# Designing an antibody Fv against an MbcA/ParS/Xre antitoxin

Our target is an MbcA/ParS/Xre antitoxin family protein from Pseudomonadaceae.

Target sequence: MPESGVAEHLEQVEALAIEVFGSRATALAWLASPNFALDGRTPHSLCTTILGALQVRRLLRSIEYGGVL

Starting antibody, numbered sequentially along each chain: VH: QVQLVQSGAEVKKPGSSVKVSCKASGGTSDNFHVGWVRQAPGQGLEWVGSVFPDLDLANYARKFQGRVTITADKSSNIAYMELTSLRFEDTAVYYCARNNVRRRRRRRRRRRSATVVWGQGTTVTVSS VL: QSALTQPPSASGSPGQSVTISCTGTYNDFMRRGRVSWYQQHAGKVPKLMIFETSKRPSGVPDRFSGSKSGNTASLTVSGLQAEDEADYYCSSLNIQEFTHVFGGGTKLTVL

The predicted pose of the binder on its target:
Amino acid sequence: MPESGVAEHLEQVEALAIEVFGSRATALAWLASPNFALDGRTPHSLCTTILGALQVRRLLRSIEYGGVL
Amino acid sequence: QVQLVQSGAEVKKPGSSVKVSCKASGGTSDNFHVGWVRQAPGQGLEWVGSVFPDLDLANYARKFQGRVTITADKSSNIAYMELTSLRFEDTAVYYCARNNVRRRRRRRRRRRSATVVWGQGTTVTVSS
Amino acid sequence: QSALTQPPSASGSPGQSVTISCTGTYNDFMRRGRVSWYQQHAGKVPKLMIFETSKRPSGVPDRFSGSKSGNTASLTVSGLQAEDEADYYCSSLNIQEFTHVFGGGTKLTVL
Repeated sequence: MPESGVAEHLEQVEALAIEVFGSRATALAWLASPNFALDGRTPHSLCTTILGALQVRRLLRSIEYGGVL
Repeated sequence: QVQLVQSGAEVKKPGSSVKVSCKASGGTSDNFHVGWVRQAPGQGLEWVGSVFPDLDLANYARKFQGRVTITADKSSNIAYMELTSLRFEDTAVYYCARNNVRRRRRRRRRRRSATVVWGQGTTVTVSS
Repeated sequence: QSALTQPPSASGSPGQSVTISCTGTYNDFMRRGRVSWYQQHAGKVPKLMIFETSKRPSGVPDRFSGSKSGNTASLTVSGLQAEDEADYYCSSLNIQEFTHVFGGGTKLTVL
């Protein structure tokens, strides 16, 4: 199983979170916090799989697209 | 200029369902996402949910979880909101709205403005 | 009761300034600066006046300004005019639920 696929997706998630939230500290805190949209799981816990990392990316992109509604 | 046209008024009995449509016309299909906001008579605005078809994602307010479904078809530019198990307190005007915060183009996007275009509203009356 | 608290009313005379507050209990104010403000005249659809806490959409006069300090966002309307009489709603995204919330609204009266 390619280890680099998961690590690469996690790096992309972290980079996107930093961009969306505007600070590394806020992004890392969000990634480590339980989230209702993820059934109480942390975004970091989902990033142990490629599909989970892609799910987290979709949430972050929704902030970019629909930030006022 | 994007315009949003909603389906007509509905009178429904408690326990039934309603499905409101919202058709976008006159604009681009990029970033097609739609939010739904309701307003009960004499009351404030309440967010129901949003759909992001390009992301295969819909988010709903917690109080509607389990009885609302919001969908959209980017190819036809129609979004739908279906609310089931209707109650008297669901009586409201239901608005669709399209958020369009301009993002960077392929070259470099000039920042920002956001545009929110609203449908005309669909009155849903729940009455026995 | 909304998680965003607004005063139910505010008033001012023509030419004055008025500030409408919006106070949250959720961390999204602290993390985001993504407070939006909507104006709604009676019988009309809402209109976005401020997004991302302090930015104005194209076509909104610069006498409308937004700010945030701590858990409180503010909409300031300066140089009040009769057409500013409307309901004003703040809204924000809760990033721990990915849900939007509106304040209860403030009815602005121009005396």

Every structure and every change in binding here is predicted, not measured.

## Around the target's tail and Phe36

We begin with VH asparagine 99 to leucine and VL histidine 100 to tryptophan, and predicted affinity is compromised. VH Asn99 touches the target's terminal Leu69 and hydrogen bonds to its backbone. Leucine's side chain cannot make that bond and lies against target Tyr65 and Val68. VL Trp100 supplies a bond to Leu69 but gives up histidine's contact with Val68, while VH Phe52 and VH Leu55 lose Tyr65. The starting design remains our parent sequence.

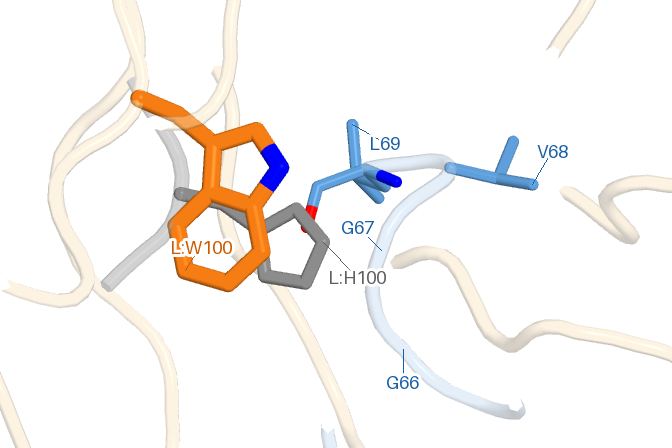
VL histidine 100 to tryptophan beside target Gly66 to Leu69, with the old side chain gray, the new one orange and the target blue. Dashes in these pictures mark polar contacts in a single prediction; the text follows the consensus of the predictions, so the two can differ.

Next come VH leucine 57 to isoleucine and VL serine 91 to leucine. This variant is predicted to bind less avidly than the parent sequence. VH residue 57 trades target Leu59 for Ala37. VL Leu91 newly reaches target Leu69, but VL Leu93 loses Ile63, and VH Arg103 approaches the similarly charged target Arg61. The added packing may come at the price of a shifted fit.

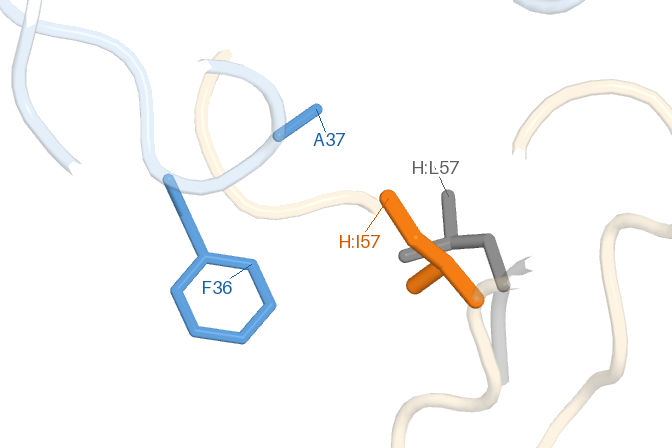
VH leucine 57 to isoleucine near target Phe36 and Ala37, with the old binder laid onto the new pose.

Now take VL glutamine 96 to alanine and VL glutamate 97 to threonine. Put simply, the binder is expected to stick less tightly. VL Thr97 still rests on target Phe36, but the bond between the backbones of VL residue 96 and Phe36 disappears, as does the bond from the VL Ile95 backbone to target Asn35. Side chains can evidently matter even where the backbone does the bonding.

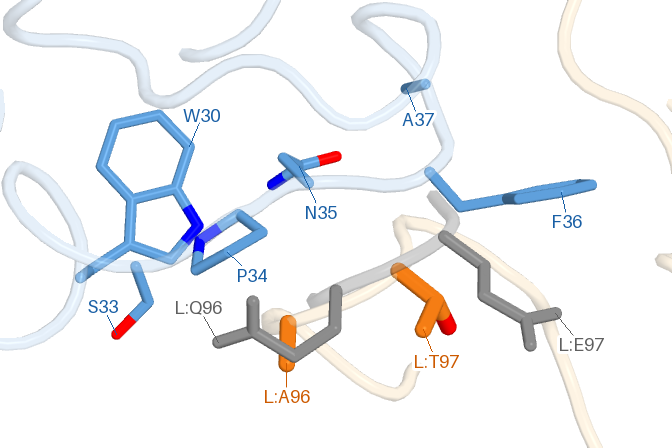
VL glutamine 96 to alanine and glutamate 97 to threonine beside target Pro34, Asn35 and Phe36.

## Along the target's helices

With VH asparagine 31 to valine and VH leucine 55 to glutamate, computed affinity falls. VH residue 31 loses only a glancing touch on target Tyr65. VH Leu55, however, lies across target Arg61, Ser62 and Tyr65, and glutamate keeps only Arg61, forming a salt bridge. A plausible reading is that the charge pair does not repay the lost packing.

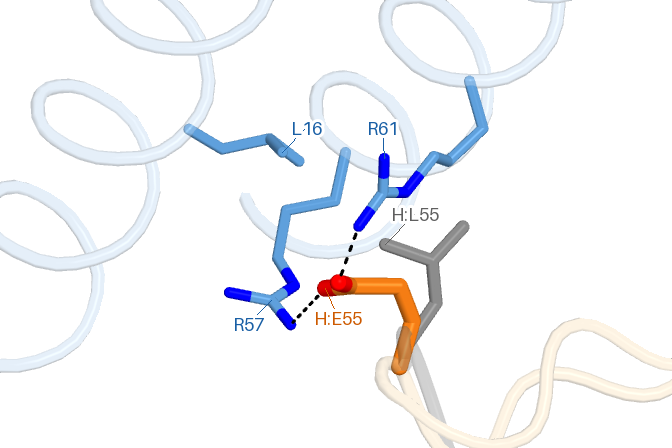
VH leucine 55 to glutamate near target Leu16, Arg57 and Arg61, with the old binder laid onto the new pose.

What about VH asparagine 100 to glycine with VL arginine 31 to leucine? The variant is predicted to bind more avidly than the parent sequence. VH residue 100 has no lasting target contact in either form. Neither does VL Arg31, but leucine there settles against target Phe21 and Ile63. Nearby, VL Met30 gains Thr26, and VL Arg34 moves its hydrogen bond from the backbone of target Val20 to that of Ile63. Covering a hydrophobic patch is the likeliest explanation, although the glycine could contribute. Both mutations enter the parent sequence.

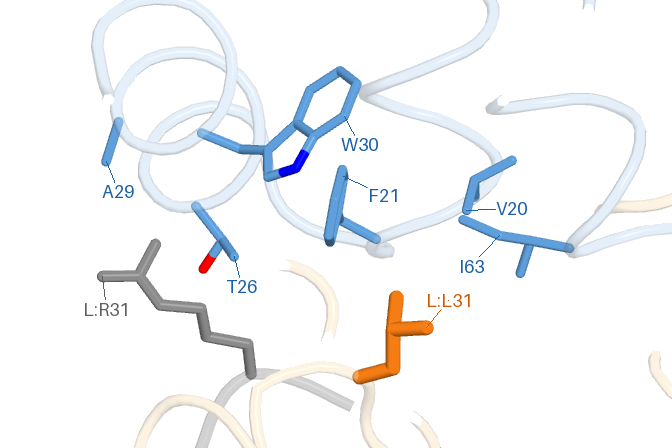
VL arginine 31 to leucine among target Val20, Phe21, Trp30 and Ile63.

On that background, VH leucine 55 to phenylalanine and VL phenylalanine 98 to leucine are expected to leave the binder sticking much as before. VH Phe55 preserves the packing on target Arg61, Ser62 and Tyr65 and also leans on Arg58. VL Leu98 lets go of target Trp30 but holds Ala37, Leu59 and Ile63. Both sites seem to accept another hydrophobic shape. We keep neither mutation.

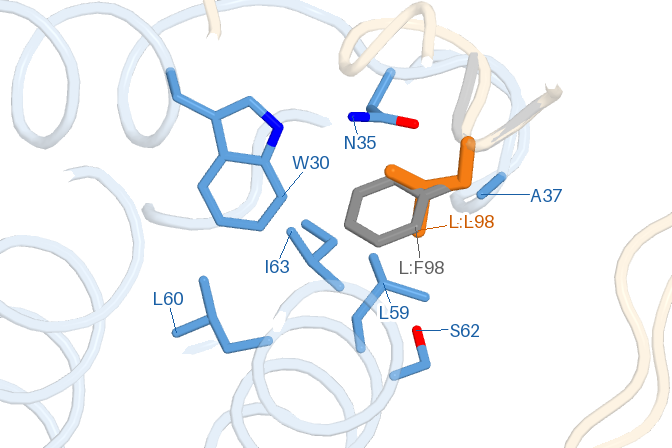
VL phenylalanine 98 to leucine among target Trp30, Ala37, Leu59 and Ile63.

For VL glutamine 96 to asparagine and VL phenylalanine 98 to asparagine, modelled affinity is essentially unaltered. Unlike the earlier alanine, VL Asn96 retains the backbone bond with target Phe36. VL Asn98 loses Trp30 and Ala37, still meets Leu59 and Ile63, and hydrogen bonds to target Ser62, which may offset the missing ring. The parent sequence stands.

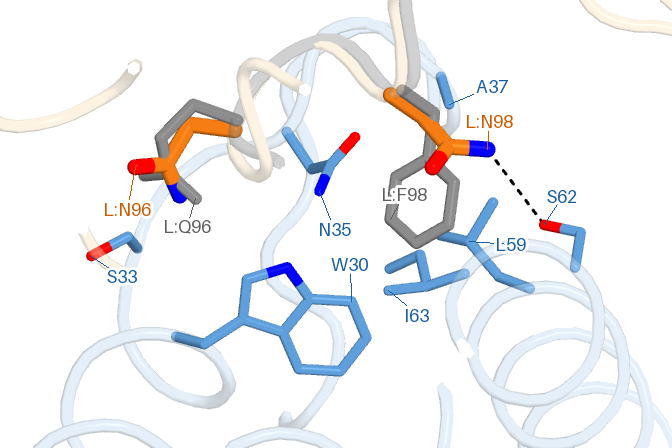
VL glutamine 96 and phenylalanine 98, each to asparagine, near target Asn35, Leu59, Ser62 and Ile63.

Now consider VH leucine 57 to methionine and VL phenylalanine 98 to methionine. The prediction is more avid binding than with the parent sequence. Where VH Leu57 touches only target Leu59, the longer, flexible methionine spans Arg58, Leu59 and Ser62. VL Met98 keeps Ala37, Leu59 and Ile63 and loses Trp30, just as leucine did. That resemblance suggests the gain comes from VH Met57, but no trial separates the pair. We carry both forward.

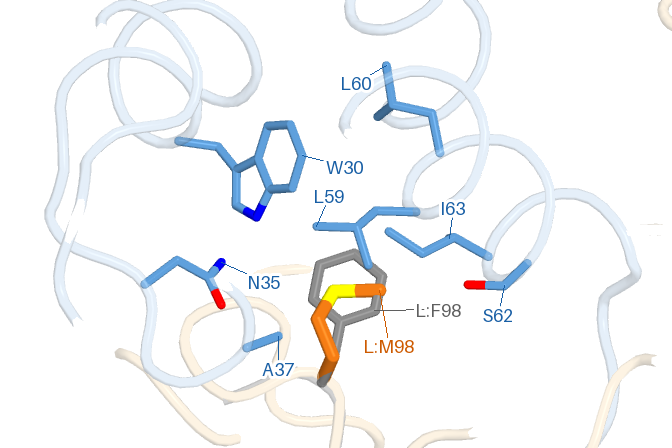
VL phenylalanine 98 to methionine among target Trp30, Ala37, Leu59 and Ile63.

Then we have VH aspartate 54 to isoleucine and VH leucine 55 to glycine. In plain terms, the binder is predicted to stick far less tightly. VH residue 54 stays clear of the target either way. Glycine removes the side chain covering target Arg61, Ser62 and Tyr65, and merely grazes Arg58. Recall the glutamate and phenylalanine here: together, these paired trials suggest that VH position 55 needs hydrophobic bulk.

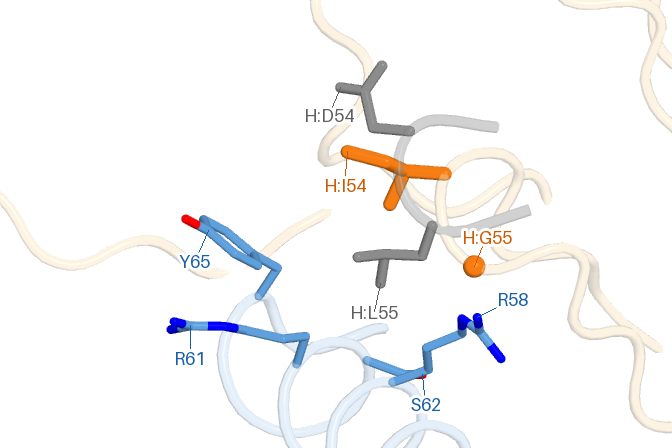
VH aspartate 54 to isoleucine and leucine 55 to glycine, with target Arg58, Arg61, Ser62 and Tyr65.

## From target Tyr65 to Leu69

With VH phenylalanine 32 to tyrosine and VH histidine 33 to glutamate, predicted affinity is about level. Neither ring at VH position 32 engages the target. VH His33 only brushes the tail, whereas glutamate bonds to the backbone of target Gly67 and presses against Leu69. But VH Val37 and VH Ser50 lose their hold on Leu69, so gains and losses may cancel.

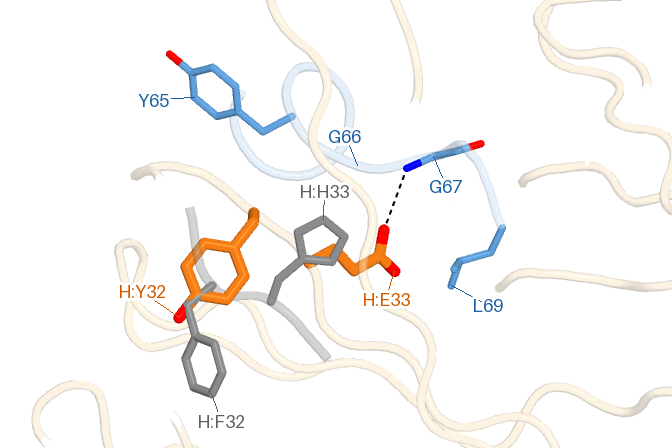
VH phenylalanine 32 to tyrosine and histidine 33 to glutamate near target Tyr65, Gly67 and Leu69.

Pair VH histidine 33 to glutamate with VL glutamate 97 to arginine, and the variant is expected to bind about as well as the parent sequence. VH Glu33 again meets target Leu69, which now parts from VH Val37, VH Ser50 and VH Trp118. VL Arg97 lies on target Phe36 as glutamate did, suggesting that this contact depends little on charge.

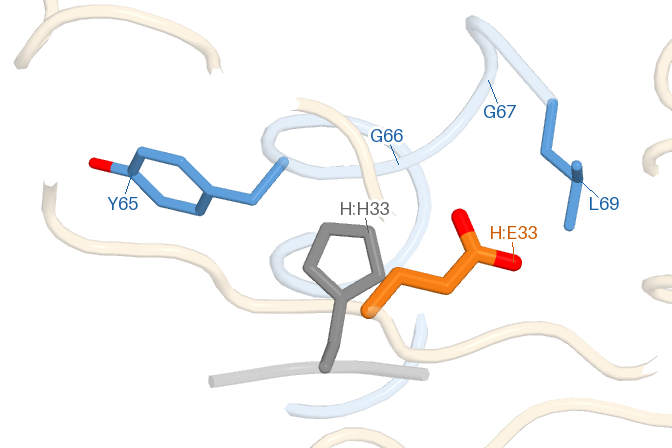
VH histidine 33 to glutamate beside target Tyr65, Gly66, Gly67 and Leu69.

Combine VH histidine 33 to glutamate with VH asparagine 99 to alanine, and the modelled binder sticks much as before. VH Glu33 touches target Gly66 and Leu69, and VH residue 99 switches from Gly67 to Leu69. Once more, VH Val37 and VH Ser50 lose Leu69. All three glutamate variants appear to rearrange the tail's contacts without net benefit, and none is adopted.

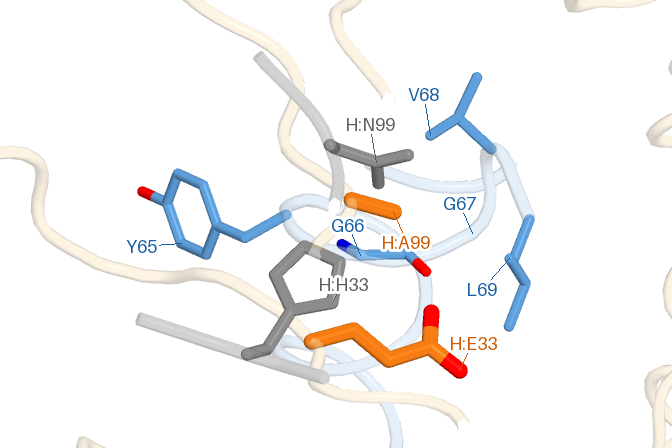
VH histidine 33 to glutamate and asparagine 99 to alanine beside target Tyr65 to Leu69.

For VH phenylalanine 52 to serine and VL phenylalanine 51 to valine, computed affinity is compromised. The VH Phe52 ring covers target Ser62 and Tyr65, while serine retains only Tyr65. VL Val51 meets target Val68 more fully than phenylalanine did, but Leu69 slips from VH Val37 and VH Ser50. Losing aromatic cover on the helix is a plausible cause, though either mutation could be responsible.

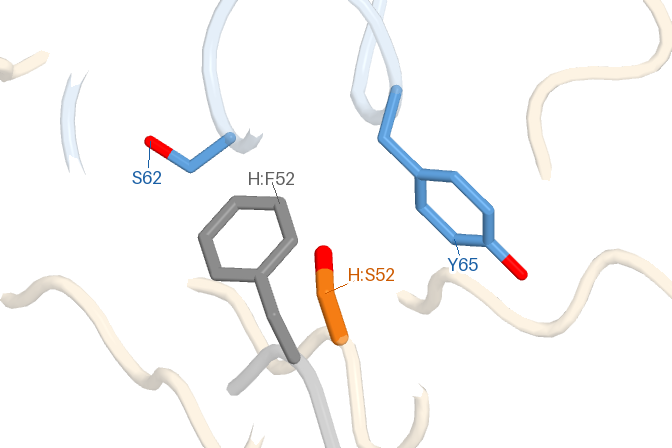
VH phenylalanine 52 to serine beside target Ser62 and Tyr65.

Our next trial makes VH arginine 110 to phenylalanine and VL phenylalanine 51 to histidine. This variant is expected to bind about as well as the parent sequence, which we retain. VH residue 110 has no settled contact before or after, and VL His51 skims target Val68 as phenylalanine did. VL Tyr38 loses its bond to the Val68 backbone, while VL Arg34 gains one to that of Gly67, perhaps an even exchange.

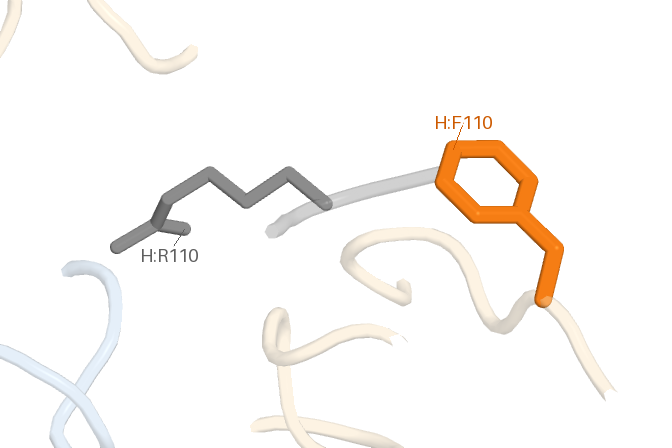
VH arginine 110 to phenylalanine, with the old binder laid onto the new pose and no target residue near enough to draw.

## Beside target Ile63, Leu69 and Phe36

Take VH asparagine 59 to glycine and VL leucine 93 to glycine. Put simply, the binder is predicted to stick far less tightly. In the parent sequence, VH Asn59 lightly touches target Leu59 and Ser62, and VL Leu93 sits against Ile63. The variant cannot be placed reliably on the target, so we have no new contacts to interpret. The glycines might both remove packing and loosen their loops.

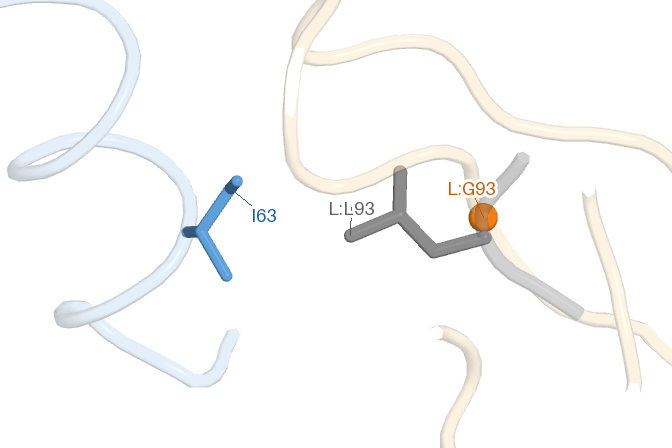
VL leucine 93 to glycine beside target Ile63, with the variant laid onto the parent sequence's pose.

With VH glycine 35 to isoleucine and VL glutamate 97 to arginine, predicted affinity drops. VL Arg97 keeps the contact with target Phe36. VH Gly35 scarcely meets target Leu69; isoleucine presses on it, and Leu69 loses VH Val37, VH Ser50 and VH Trp118. Since the arginine was tolerated in another pairing, we may suspect crowding by isoleucine. Yet that earlier variant lost these same contacts, so the losses alone do not explain the result.

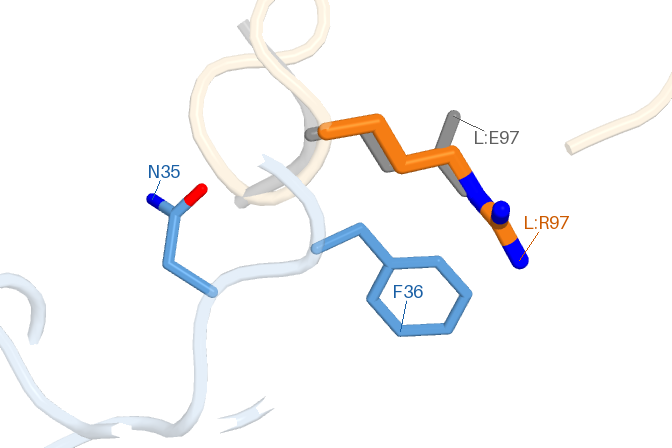
VL glutamate 97 to arginine beside target Asn35 and Phe36.

## The whole interface

The best design carries VH leucine 57 to methionine, VH asparagine 100 to glycine, VL arginine 31 to leucine and VL phenylalanine 98 to methionine. It is predicted to bind far better than the start, with a confidently modelled interface.

Its sequence: VH: QVQLVQSGAEVKKPGSSVKVSCKASGGTSDNFHVGWVRQAPGQGLEWVGSVFPDLDMANYARKFQGRVTITADKSSNIAYMELTSLRFEDTAVYYCARNGVRRRRRRRRRRRSATVVWGQGTTVTVSS VL: QSALTQPPSASGSPGQSVTISCTGTYNDFMLRGRVSWYQQHAGKVPKLMIFETSKRPSGVPDRFSGSKSGNTASLTVSGLQAEDEADYYCSSLNIQEMTHVFGGGTKLTVL

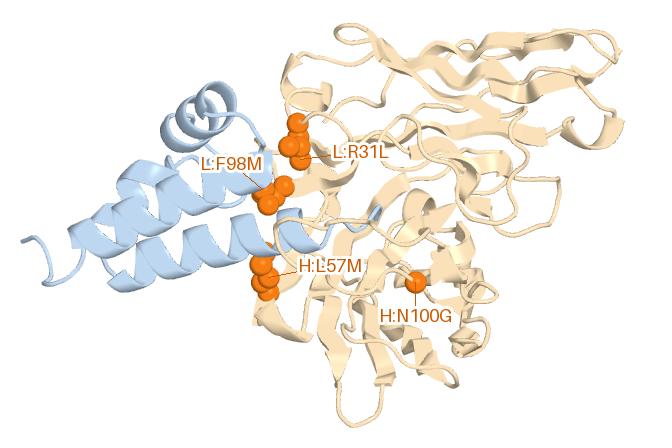
The final complex, with the target pale blue, the binder pale orange and side chains that differ from the start as orange spheres.

So what does this target want? Because the mutations come in pairs, individual preferences are inferences. Along the target helix from Arg58 to Tyr65, the predictions favor hydrophobic cover: phenylalanine at VH 52, leucine or phenylalanine at VH 55, and methionine at VH 57. They favor leucine at VL 31 against target Phe21 and at VL 93 against Ile63. Methionine suits VL 98, although that position appears tolerant.

They also favor preserving the backbone bonds from VL Ile95 and VL Gln96 to target Trp30, Asn35 and Phe36, and leaving room for target Leu69 among VH Val37, VH Trp118, VL His100 and VL Phe102. They argue against extra bulk around that tail, against trading the packing at VH 55 for a salt bridge, and most strongly against glycine where a leucine rests on the helix.